# Tuning a minibinder against a Romboutsia sugar kinase

Our target is a sugar kinase from unclassified Romboutsia.

Target sequence: MSEANNKKVLGFGEVMLRLIPPNNKKIIQSNSFEAIYGGGEANVIASLSCFGHKTKFATKLPDNSLGDKVIRDLKGFDIDTSSVVRGEGRLGIYFSEIGHGYRSTEVIYDRKYSAISMANKEEFDIKSMLKDVSLVHMSGITPALSKELYNLVIDIAKHCKENGILVSLDSNYRAKLWSLEEAKGFLEKVLPYVDIAFLGKL

Starting binder: MGLIIVEIDDDGEVSYSVRDKDSSIEELLRAAAKKAIRKFDEVNEDGHPFVADTKRERRIQFVIVLVLDQLLKEREEEEEN

Every structure and binding outcome here is a computational prediction, and none comes from an assay.

## The central loop and the first strand

We begin with F50I, in the binder's central loop, and with it the modelled complex seems about as tightly bound. Phenylalanine rests against target N43, A46 and F77, while isoleucine only grazes N43 and S47. The ring appears dispensable, and the starting design remains our parent sequence.

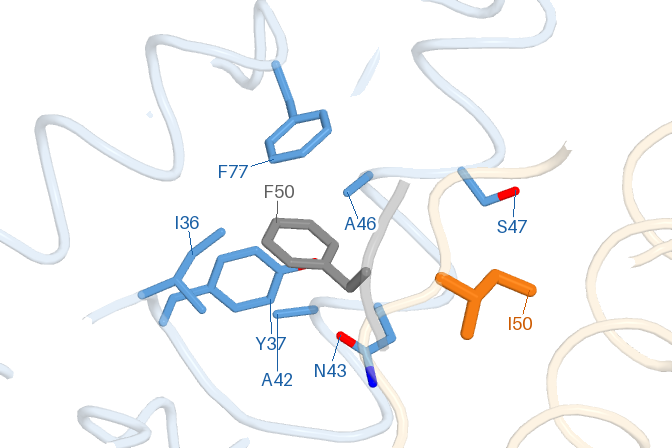
F50I near target N43, A46, S47 and F77, with the old side chain gray, the new one orange and target residues blue. These views use one predicted model apiece and draw its polar contacts as dashes; the discussion ignores those that don't recur across predictions.

Note that I5Y, in the binder's first strand, is expected to leave the complex essentially unchanged. Tyrosine keeps the contact with target L199 and also reaches A197, but the extra surface brings no evident benefit. We keep isoleucine.

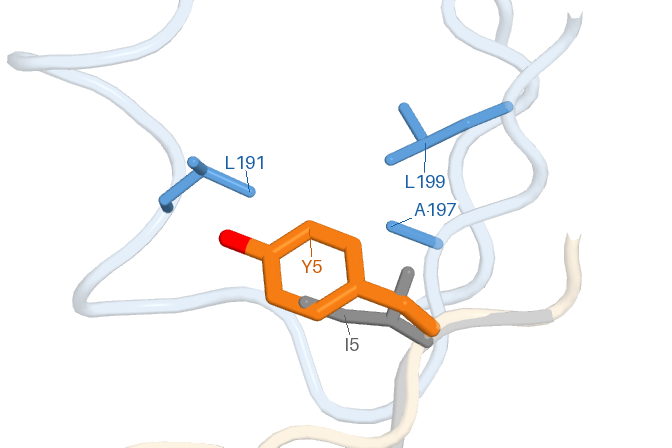
I5Y beside target L191, A197 and L199.

## The second helix and the loop before it

Following I64S and R75F, both in the binder's second helix, predicted binding is reduced. Isoleucine nestles among target V44, H137, D170 and F198, whereas the small, polar serine reaches only F198. Phenylalanine still meets target L166 but cannot make arginine's hydrogen bonds to the backbone of S134 and G164. Binder P49 and Q61 lose contacts too. Either mutation could be responsible, and neither stays.

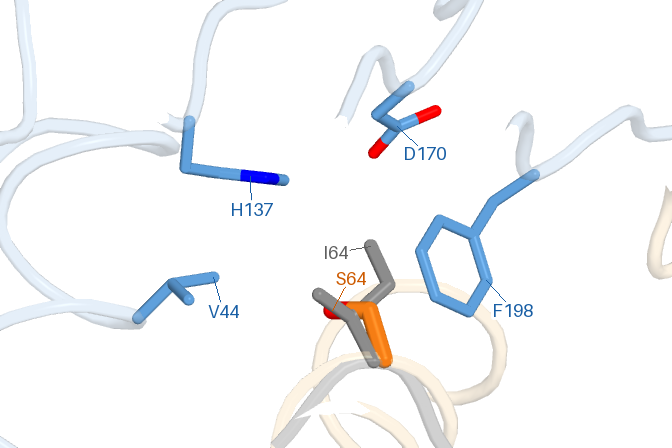
I64S among target V44, H137, D170 and F198.

The variant pairing H48L with F50I is predicted to bind more strongly than the parent sequence. In the loop, histidine touches target N43 and hydrogen-bonds to S47; leucine instead lies against S47 and F51. Isoleucine again gives up the ring's contacts. Since F50I alone is neutral, leucine's hydrophobic contact with target F51 plausibly supplies the gain, though the mutations may cooperate. Both enter the parent sequence.

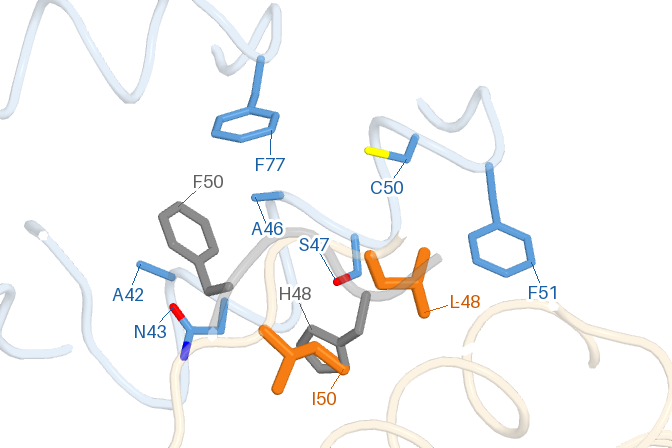
H48L and F50I near target N43, S47, F51 and F77.

With D53N in the loop and L71V in the second helix, the modelled complex seems about as tightly bound. Asparagine trades a salt bridge to target R18 for a hydrogen bond, keeps S96 and V107, and adds a backbone hydrogen bond with T105. Valine touches target I196 where leucine touches L166. These may be even exchanges or offsetting effects, and we carry neither forward.

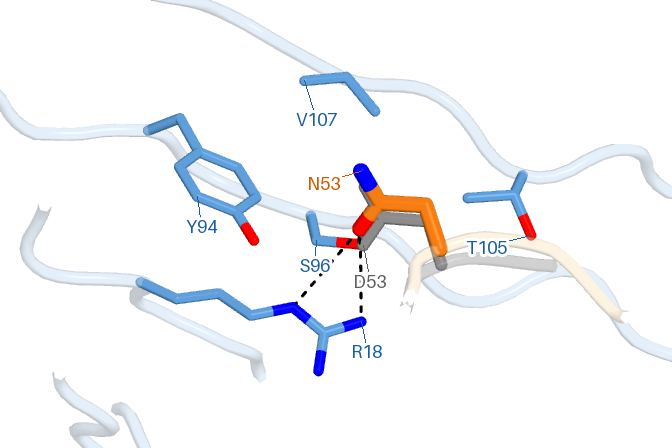
D53N with target R18, S96, T105 and V107.

Next, L66Y in the second helix is expected to strengthen the complex. Both side chains lean on target F51, and an aromatic ring may simply be the better partner for phenylalanine. Contacts also shift elsewhere, with binder L72 gaining target L48 and binder L3 losing target I196, so the cause may not be purely local. Y66 joins the parent sequence.

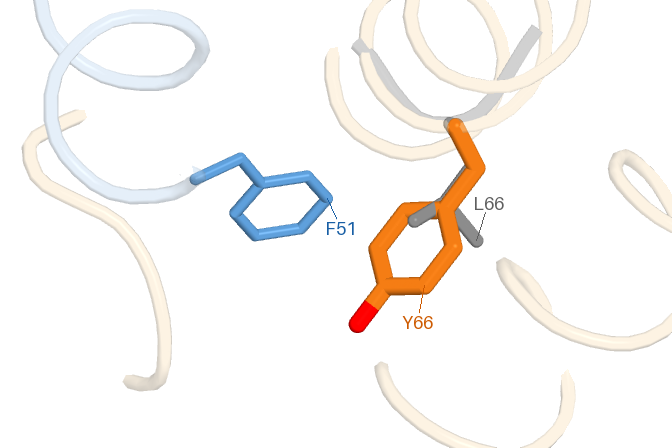
L66Y beside target F51.

Following Q61A and K73R, in the same helix, predicted binding falls sharply. Glutamine touches and hydrogen-bonds to target N43. Alanine has no side-chain group for that bond and turns up against target F51, suggesting that the binder has shifted. Position 73 has no lasting target contact before or after. Suspicion falls on Q61A, although this round cannot separate the two, and we drop both.

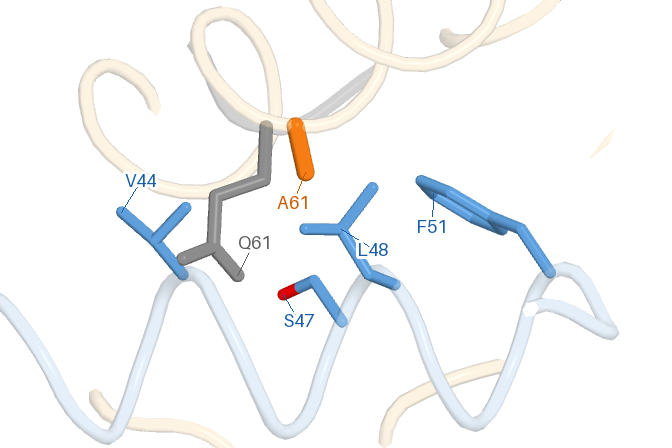
Q61A near target V44, S47, L48 and F51, with the old binder laid onto the new pose.

## The binder's N-terminus and the far end of the helix

The variant carrying E7V and L72R is predicted to bind more weakly than the parent sequence. Strand position 7 only skims the target with either residue. In the helix, leucine sits among target V9, L48, H53 and L135. Arginine loses target L48 and L135 while hydrogen-bonding to H53, S134 and the backbone of A4 and K7. Those bonds may not repay the lost hydrophobic contact, but E7V could contribute too.

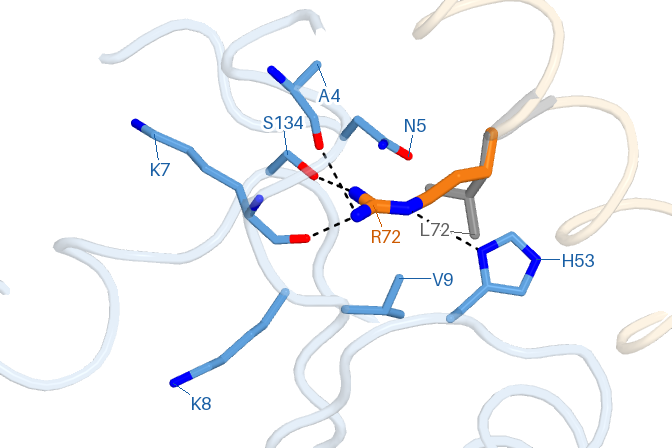
L72R with target A4, K7, V9, H53 and S134.

With L3K, just before the binder's first strand, the modelled complex seems more loosely bound. Leucine lies against target V194 and D195, whereas lysine hydrogen-bonds to the backbone of L191 and V194. Drawing a charged group out of water is costly, which may outweigh the new bonds.

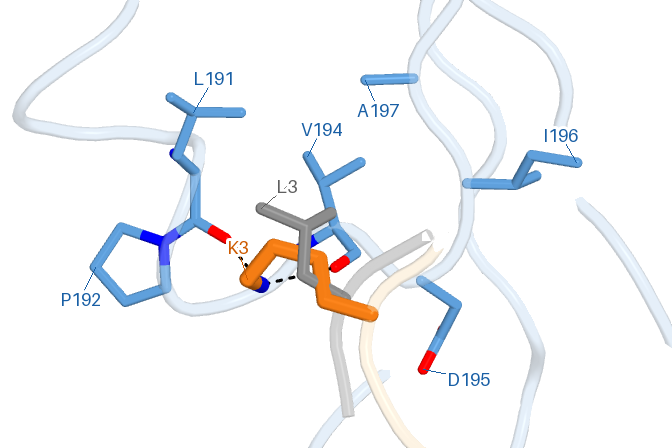
L3K near target L191, V194 and D195.

Note that M1L with L3R is expected to weaken the complex. Leucine at the binder's tip reaches target L191, where methionine has no stable partner. Arginine forms a salt bridge with target D195 but also approaches the positively charged K161. Repulsion or the loss of nonpolar contact at position 3 could explain this, though M1L is not tested alone. The parent sequence stands.

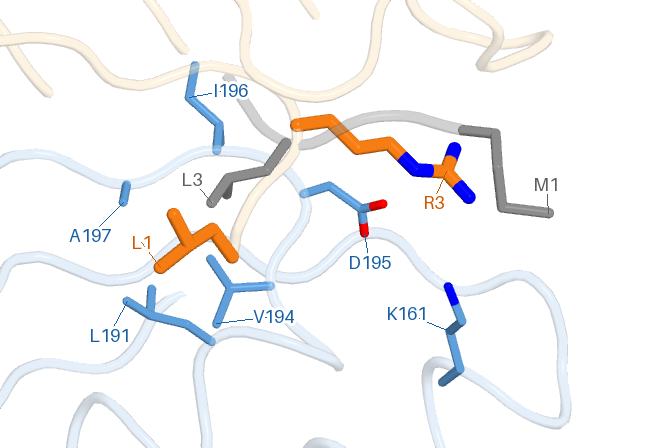
M1L and L3R near target K161, L191, V194 and D195.

Following L72R on its own, predicted binding is reduced. Arginine again bonds to the backbone of target A4 and K7 and lets go of target L48 and L135. So this mutation is enough to do harm without E7V, probably because a charged side chain fills this hydrophobic patch poorly.

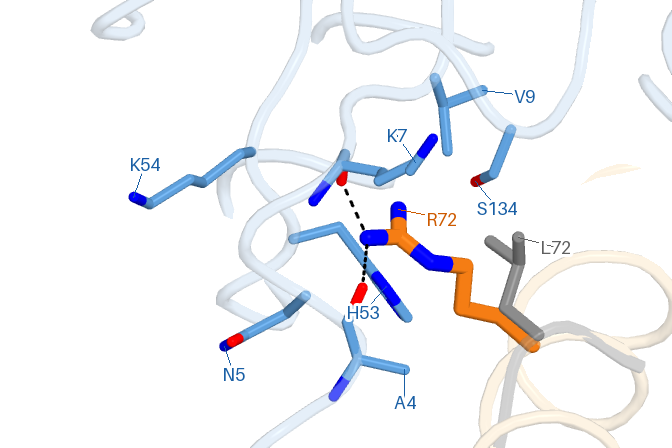
L72R beside target A4, K7, V9 and H53.

The variant combining F62T and L72R is expected to bind more weakly than the parent sequence. Helix position 62 makes no sustained target contact either way. Arginine gathers hydrogen bonds to target A4, K7, H53 and S134 but still misses the target leucines, and threonine offers no rescue.

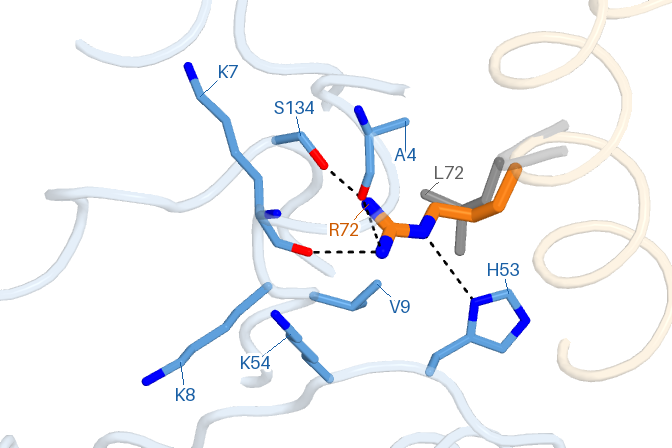
L72R amid target A4, K7, V9, H53 and S134.

With L72G, the modelled complex seems more loosely bound. Glycine merely brushes target H53, leaving V9, L48 and L135 behind, and it also tends to destabilize helices. What it shares with arginine is the lost contact with the target leucines, which suggests that filling this patch matters. We retain binder L72.

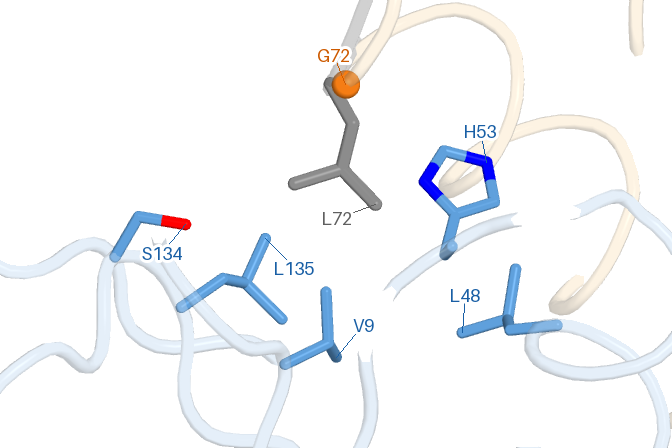
L72G with target V9, L48, H53 and L135.

One position along, K73R alone is expected to leave the complex essentially unchanged. Lysine has no regular target partner, and arginine only just reaches target F51 and H53, so we keep lysine. Now think back to the pairing with Q61A: its large predicted loss most likely comes from removing the glutamine.

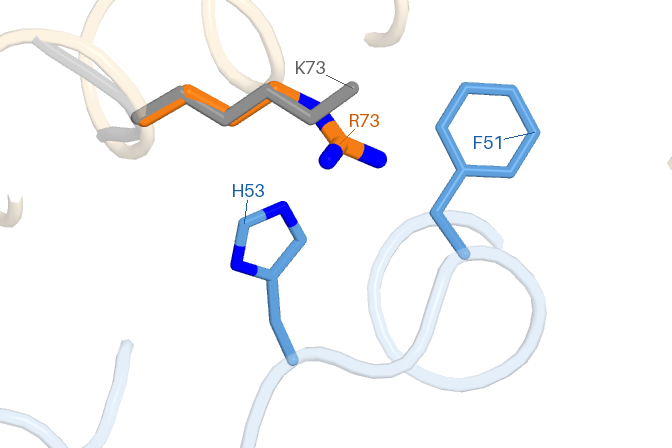
K73R near target F51 and H53.

Following G2R, at the binder's N-terminus, predicted binding is reduced. Both residues make only glancing contact with target D195, so the contacts do not explain this result. Glycine stays.

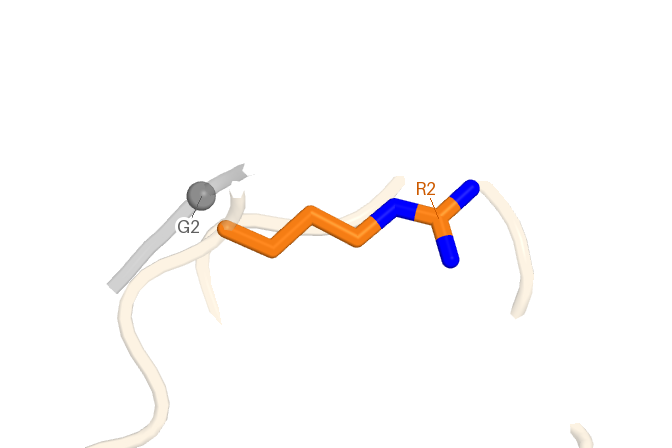
G2R, with no target residue close enough to be drawn.

## Along the loop and helix backbone

The P49V variant is predicted to bind more weakly than the parent sequence. In the central loop, proline fits against target A46, S47, C50 and F77. Valine keeps A46 and F77 and makes a backbone hydrogen bond to S47, but loses C50. Meanwhile binder L48 parts from target S47, and binder Q61 loses its bond to target N43. Proline's rigid ring may hold these neighbors in place, and we keep it.

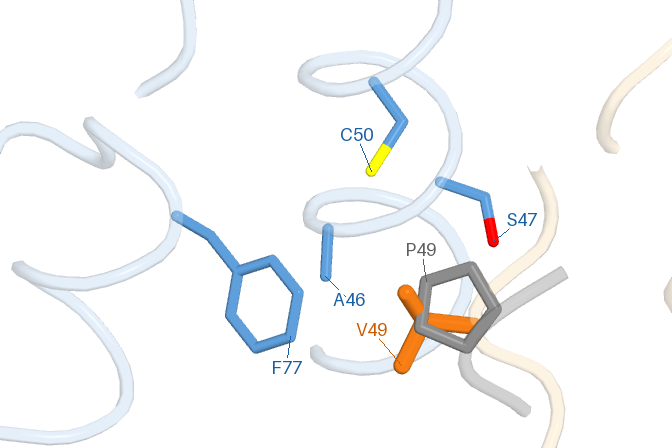
P49V against target A46, S47, C50 and F77.

With L71P, in the second helix, the modelled complex seems far more loosely bound. Leucine touches target L166, but the proline variant cannot be placed reliably, so we cannot read its contacts. Proline lacks the backbone hydrogen that a helix needs and probably distorts this one. We set it aside.

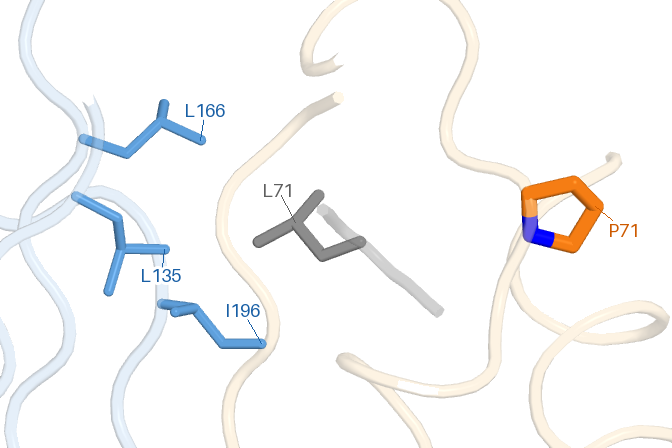
L71P near target L135, L166 and I196, with the variant laid onto the earlier design's pose.

## The interface as a whole

Our best design carries H48L, F50I and L66Y. It is predicted to bind better than the starting binder, with a confidently modelled interface.

Final binder: MGLIIVEIDDDGEVSYSVRDKDSSIEELLRAAAKKAIRKFDEVNEDGLPIVADTKRERRIQFVIVYVLDQLLKEREEEEEN

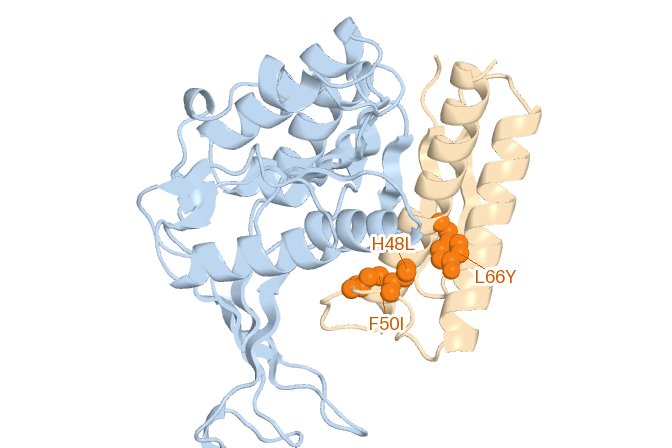
The final complex, with the target pale blue, the binder pale orange and the side chains that differ from the start as orange spheres.

So what does this target want? The models pair binder I4, V6 and I8, backbone to backbone, with target D195, A197 and L199. Along the helix, they place hydrophobic I64, V65 and L68 against the target, although none is tested alone.

The predictions favor leucine at binder position 48 and tyrosine at 66, both against target F51. They also favor leucine at binder positions 3 and 72, glycine at 2, proline at 49 and, by inference, glutamine at 61 for its hydrogen bond to target N43. Binder positions 5, 50 and 73 tolerate the substitutions we have seen.

They disfavor positive charges at binder positions 2 and 3, arginine or glycine at 72, and proline within the helix at 71. Above all, be wary of trading a well-seated leucine for extra hydrogen bonds: at positions 3 and 72, that exchange consistently lowers predicted binding.